# Side-chain preferences of a minibinder for a peptidoglycan recognition protein

A loop tryptophan, against which several binder side chains gather, distinguishes this site on the target, a peptidoglycan recognition protein family domain-containing protein. All structures and binding effects here are computed, not measured.

Target: MKEIIIHCAATPNGKHFTAKDIHDWHLERGWSGIGYHYVIRVDGVLEVGRPEYWTGAHAKGHNTGSIAICLIGTDKYNLDQWSILKKLLTKLSAKYIGAKIIGHNEISNKSCPGFDVQEWLQKEFYKKA

Starting 79-residue minibinder: QEVEGEEDEGWVDSQEAPKKKGPLSWKMFQLVNKVEELIPDPEAYKNAKVRVNKKGEPQLKIRVNGRWVIFRASSVLSQ

Structure prediction before any mutation:
């Protein structure tokens, strides 16, 4: 496992959607199903999407050896979503030692996930005691 | 644990199944996710295979302790 990649669904901020909704959208695009392994919903629920041990479909050239986390929204997330993201990253980093945490916007020209992931990690995840 | 033989036909590598078969059902993803929760060893899934049987039921085959083990959606998801 090389990378943990943070995405957004590019949906209106605060609007509720599920992993099943994304699955159906990815089917409509001609994909075989949801490309993200995890979905962090606006209502404070963490859902599994594509099975964790399956290769994702979320970042060209980066799907192999990566786990994709999708925040429902575009660029503004609520406190529950941030808390879930932090807990999930703690669990995945402990399971996949040495995996780098990055945003989709660090490996593409897209704005997804709508924030500076490295800045957030320093302030909230790697924060020095 | 099942008897080998007849169960070998129709299996597809799980990593290629989403691309090759076109749309996969949400139920197939639910099956595999539930099995990964029950058996969280990533080594068991390196050669995992999936299929849909004659009844339209998703099935997953993984390697556990040197043996193939088959999981059926009707058994795993109905509890």
């Amino acid at each position: 496992m090389k990378e943990i990649i943070i995405h957004c669904a590019a949906t209106p901020n605060g609007k509720h959607f599920t992993a099943k909704d994304i699955h159906d959208w990815h089917l409509e695009r001609g994909w075989s199903g949801i490309g993200y392994h995890y979905v962090i919903r606006v209502d404070g629920v963490l859902e599994v999407g594509r099975p964790e041990y399956w290769t994702g479909a979320h970042a060209k050239g980066h799907n192999t050896g990566s786990i994709a986390i999708c925040l429902i929204g575009t660029d503004k997330y609520n406190l529950d979503q941030w808390s879930i993201l932090k807990k999930l990253l703690t669990k995945l980093s402990a399971k996949y030692i040495g995996a780098k945490i990055i945003g989709h916007n660090e490996i593409s020209n897209k704005s997804c996930p709508g924030f500076d992931v490295q800045e957030w990690l320093q302030k909230e995840f790697y924060k020095k005691a | 644990q099942e008897v080998e033989g007849e169960e070998d036909e129709g299996w597809v590598d799980s990593q290629e199944a989403p691309k090759k078969k076109g749309p996969l059902s949400w139920k197939m993803f639910q099956l595999v996710n539930k099995v990964e929760e029950l058996i969280p060893d990533p080594e068991a899934y390196k050669n995992a295979k999936v299929r849909v049987n004659k009844k339209g039921e998703p099935q997953l085959k993984i390697r556990v302790n040197g043996r193939w083990v088959i999981f059926r959606a009707s058994s795993v998801l109905s509890q």

That tryptophan is target W54. Every mutation is made in the binder, on the current lead, which is initially the starting design.

## 1. W to S at position 26

This mutant's predicted affinity is lower than the current lead's. In helix 2, W26 lies against target A19, K20, H23 and G49. Serine yields no reliable bound model, probably because it cannot cover that patch as an indole does.

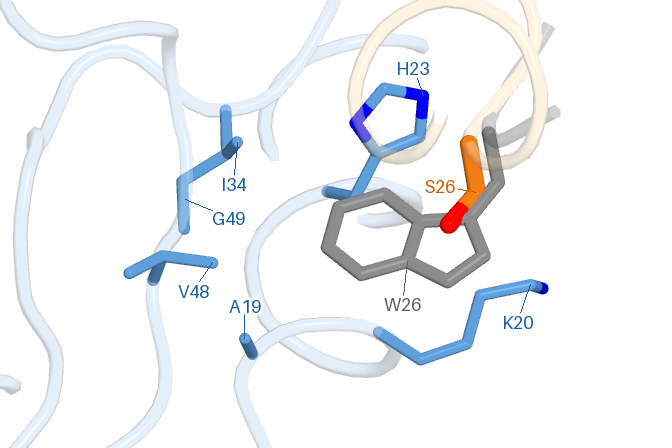
W (gray) to S (orange) at position 26, with target A19, K20, H23 and G49 in blue. Dashes in these pictures mark polar contacts in a single prediction; the text counts only contacts that most of the models share.

## 2. S to D at position 25

Against the current lead, this mutant is predicted to be equivalent. The loop serine grazes target H23, and aspartate grazes H23 and L27, apparently too lightly to matter. Serine stays.

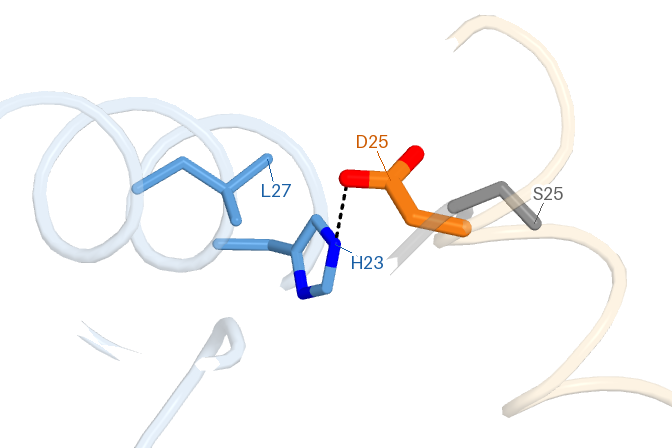
S to D at position 25, with target H23 and L27.

## 3. N to L at position 33

Modeling suggests that this mutation costs affinity. N33, in helix 2, contacts target V48 and P51 and hydrogen-bonds to the G49 backbone. Leucine, though similar in size, cannot make that bond, which may explain why the mutant cannot be placed confidently.

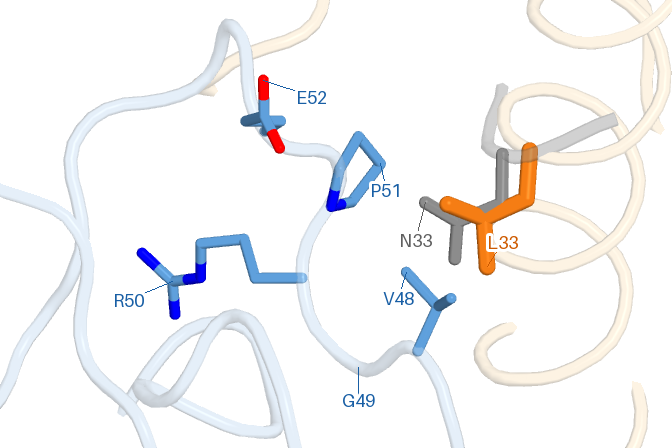
N to L at position 33, with target V48, G49 and P51.

## 4. V to I at position 50

The isoleucine sequence is predicted to bind more tightly and becomes the current lead. Both residues meet target W54 from strand 1, and the extra carbon plausibly fits the ring more snugly. The gain comes despite binder E36 losing its hydrogen bond to the target Y53 backbone.

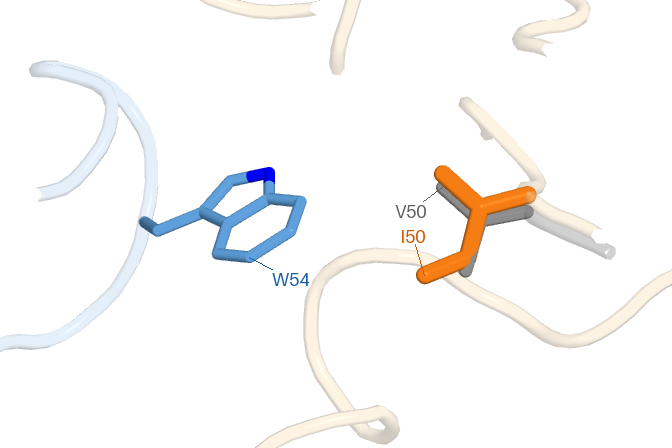
V to I at position 50, with target W54.

## 5. F to Y at position 29

The computed verdict is an impaired binder. From helix 2, either ring contacts target H23, G33, I34, R50, P51 and W54, an enclosure that may accommodate a hydroxyl poorly. Binder P23 gains target L27, but binder P18 and I50 lose target R50 and W54, respectively.

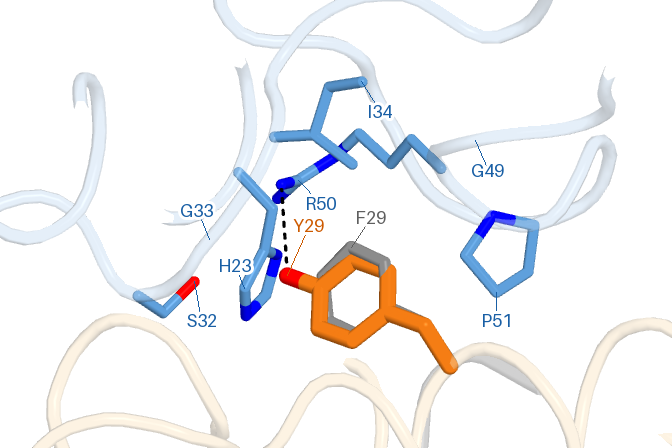
F to Y at position 29, with target H23, I34, R50 and P51.

## 6. E to V at position 36

Predicted binding shows parity with the current lead, which is kept. E36, in helix 2, contacts target P51 and Y53 and hydrogen-bonds to the E52 backbone, whereas valine retains only Y53. Binder P40 and P42 also release Y53, while binder V32 gains it, perhaps compensating.

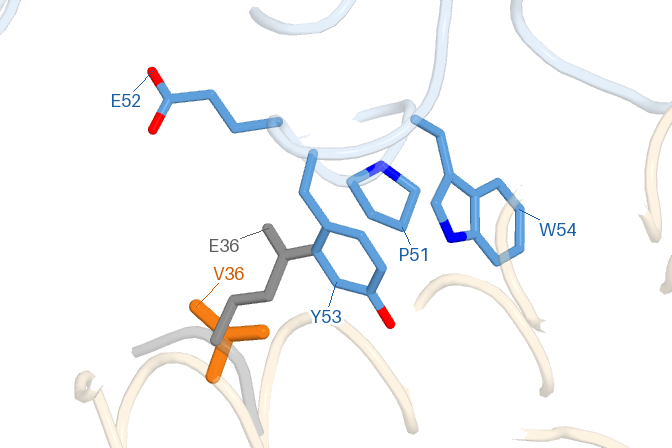
E to V at position 36, with target P51, E52 and Y53.

## 7. N to M at position 33

Modelled affinity appears far lower than the current lead's. Methionine, like leucine, gives no dependable complex. Hydrophobic bulk seems unable to replace asparagine's fit against target V48 and P51 and its bond to the G49 backbone.

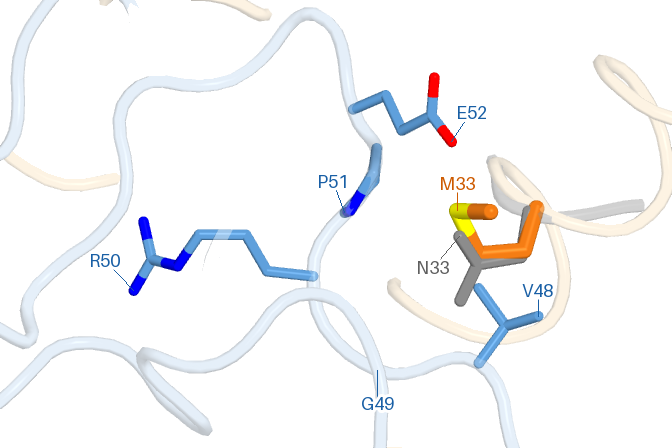
N to M at position 33, with target V48, G49 and P51.

## 8. E to P at position 36

Relative to the current lead, predicted binding is weaker. Proline gives up target P51 and E52 and only brushes Y53. Binder P40 and P42 lose target Y53 and binder W26 loses target G49, although binder S14 gains a hydrogen bond to target W54. Valine tolerates several of the same losses, so proline may be distorting helix 2.

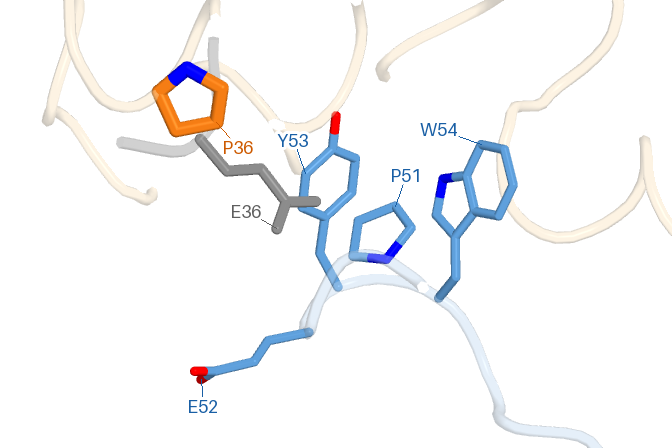
E to P at position 36, with target P51, E52 and Y53.

## 9. G to L at position 22

Modeling suggests a gain in affinity, and this mutant becomes the current lead. Both loop residues only skim target S32, and binder P18 loses its packing against target R50, so the contacts do not explain the gain. Leucine may restrain a flexible loop.

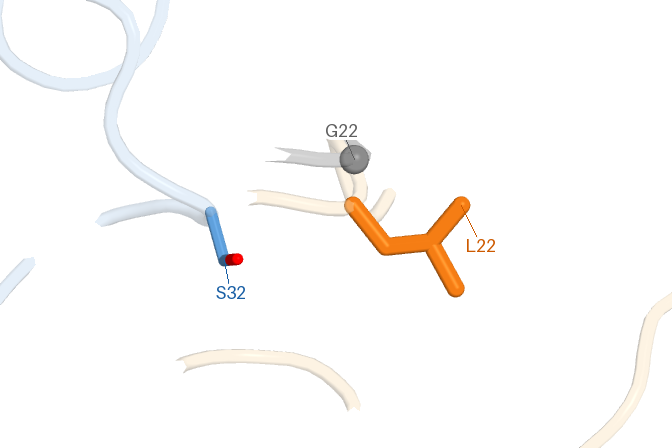
G to L at position 22, with target S32.

## 10. L to S at position 22

The serine sequence is expected to bind more loosely. The marginal contact with target S32 persists and offers no explanation. Since leucine outranks both glycine and serine, a larger nonpolar residue may help shape the loop.

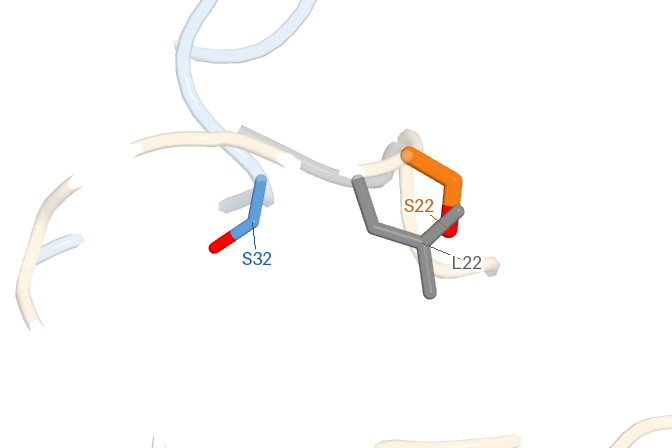
L to S at position 22, with target S32.

## 11. E to M at position 36

The prediction is an equivalent binder, so glutamate remains. Methionine rests against target P51, E52 and Y53 without glutamate's hydrogen bond to the E52 backbone. As with valine, neither that bond nor the charge appears essential.

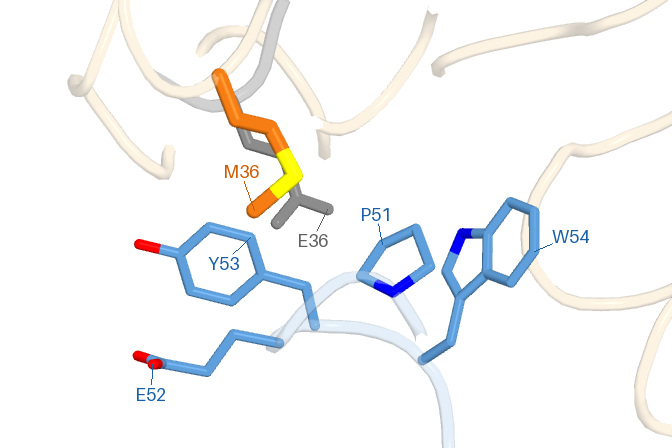
E to M at position 36, with target P51, E52 and Y53.

## 12. P to V at position 18

Predicted binding shows a large gain, making this mutant the current lead. In helix 1, proline only grazes target S32 and R50, whereas valine packs against W54. Binder Q15 gains a hydrogen bond to the target T55 backbone, and binder K21 and F29 gain target W31 and S32, respectively. Both the nonpolar contact and a more regular helix could contribute.

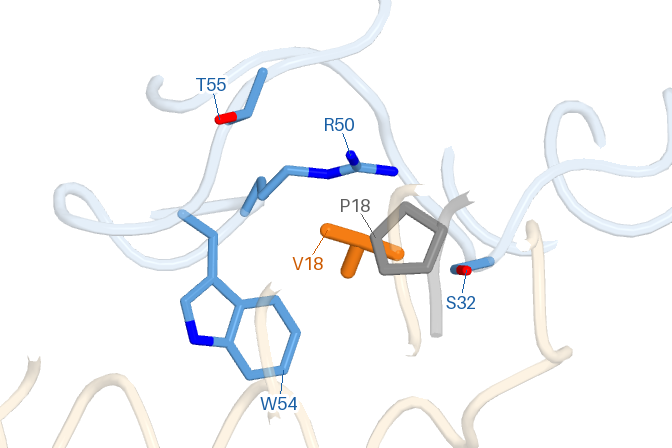
P to V at position 18, with target S32, R50, W54 and T55.

## 13. A to M at position 17

Computed affinity falls below the current lead's. Either residue hydrogen-bonds to target S32 through its own backbone in helix 1, so the contacts leave the loss unexplained. The longer side chain finds no new partner on the target.

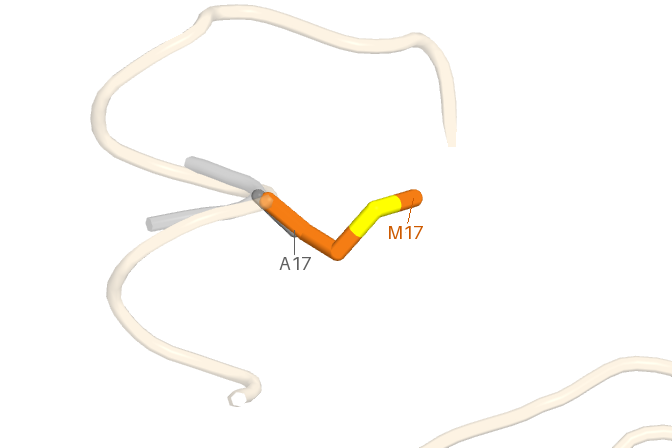
A to M at position 17, with no target residue near enough to draw.

## 14. P to Q at position 23

Mutant and current lead are predicted to be equivalent, and proline stays. The loop proline lightly touches target L27, W31 and S32. Glutamine packs against L27 and hydrogen-bonds to the L27 and W31 backbones, but added flexibility may offset these contacts.

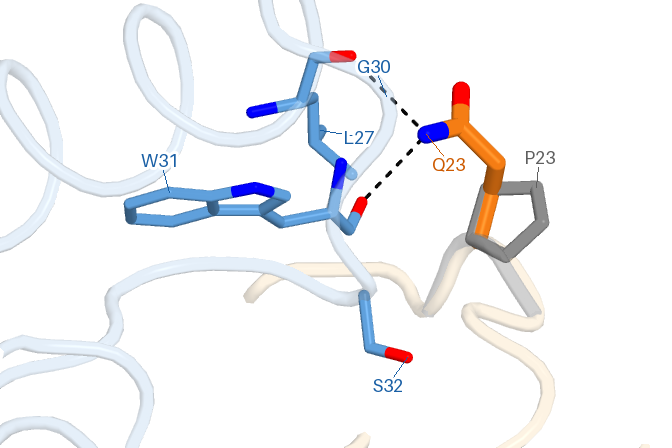
P to Q at position 23, with target L27, W31 and S32.

## 15. S to V at position 14

Modeling suggests that affinity is retained, and the current lead stands. Both residues contact target W54 from helix 1. Binder Q15 loses its hydrogen bonds to the target Y53 and T55 backbones, which either matter little or are balanced by valine's nonpolar surface.

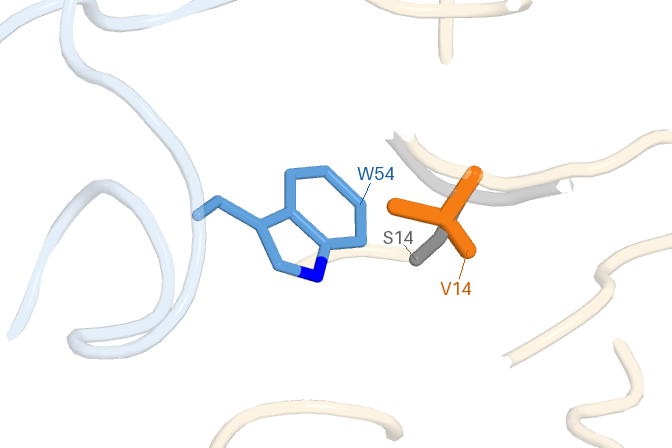
S to V at position 14, with target W54.

## 16. K to G at position 21

The glycine sequence is predicted to bind about as tightly and is not carried forward. The loop lysine lies against target W31, while glycine scarcely reaches G30, W31 and S32. Binder V18 gains contact with target S32, possibly making up the difference.

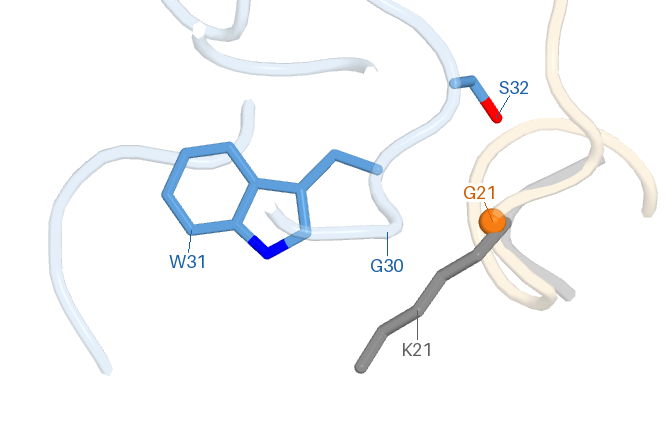
K to G at position 21, with target G30, W31 and S32.

## 17. P to I at position 42

The computed verdict is an equivalent binder, leaving proline in place. Both side chains meet target Y53 from helix 3, and either nonpolar surface seems adequate for that ring.

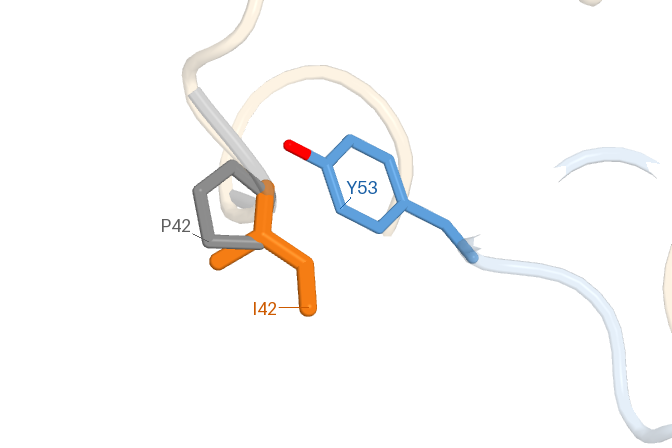
P to I at position 42, with target Y53.

## 18. Q to M at position 15

Predicted binding is level with that of the current lead, which is retained. Q15, in helix 1, hydrogen-bonds to target T55 and to the Y53 and T55 backbones. Methionine instead leans on target W54, apparently an even exchange of polar for nonpolar contact.

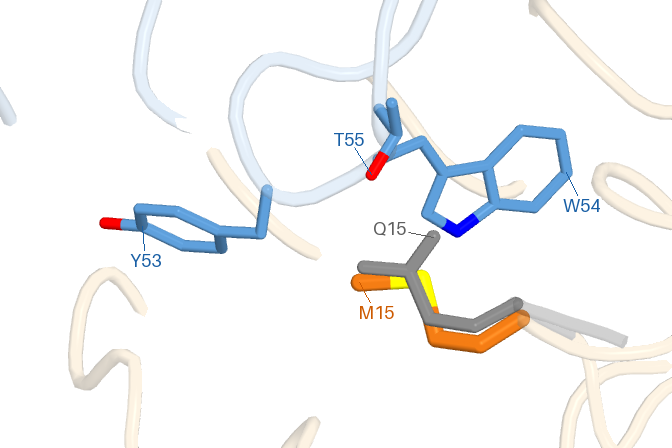
Q to M at position 15, with target Y53, W54 and T55.

## The best design and what the target favors

The highest-ranked design is mutant 12: QEVEGEEDEGWVDSQEAVKKKLPLSWKMFQLVNKVEELIPDPEAYKNAKIRVNKKGEPQLKIRVNGRWVIFRASSVLSQ

It combines V to I at position 50, G to L at position 22 and P to V at position 18, and is predicted to bind far better than the start.

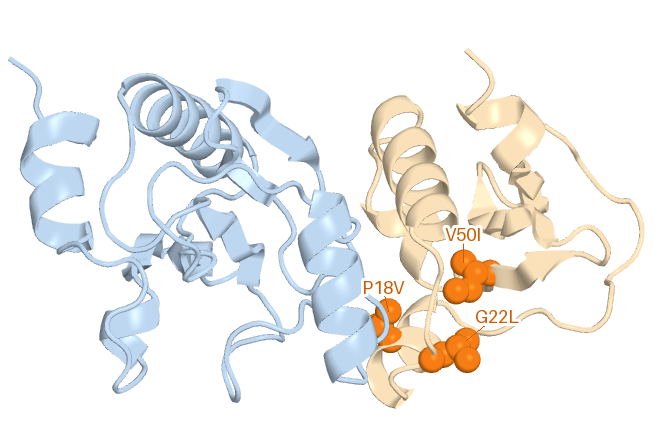
The final complex, with the target pale blue, the binder pale orange and side chains differing from the start as orange spheres.

The predictions favor a binder whose helix 2 presents a large aromatic at 26 against target A19, K20 and H23, phenylalanine at 29 among target H23, I34, P51 and W54, and asparagine at 33 to hydrogen-bond with the target G49 backbone. Around target W54, they favor branched nonpolar residues, binder V18 and I50. Leucine at binder position 22 and alanine at 17 are also preferred, for reasons the contacts do not reveal.

Binder positions 14, 15, 21, 23, 25 and 42 tolerate the substitutions tried, and 36 accepts glutamate, valine or methionine beside target Y53. The predictions argue against serine at 26 or 22, glycine at 22, a ring hydroxyl at 29, hydrophobic replacements at 33, methionine at 17, and proline at helical positions 18 and 36.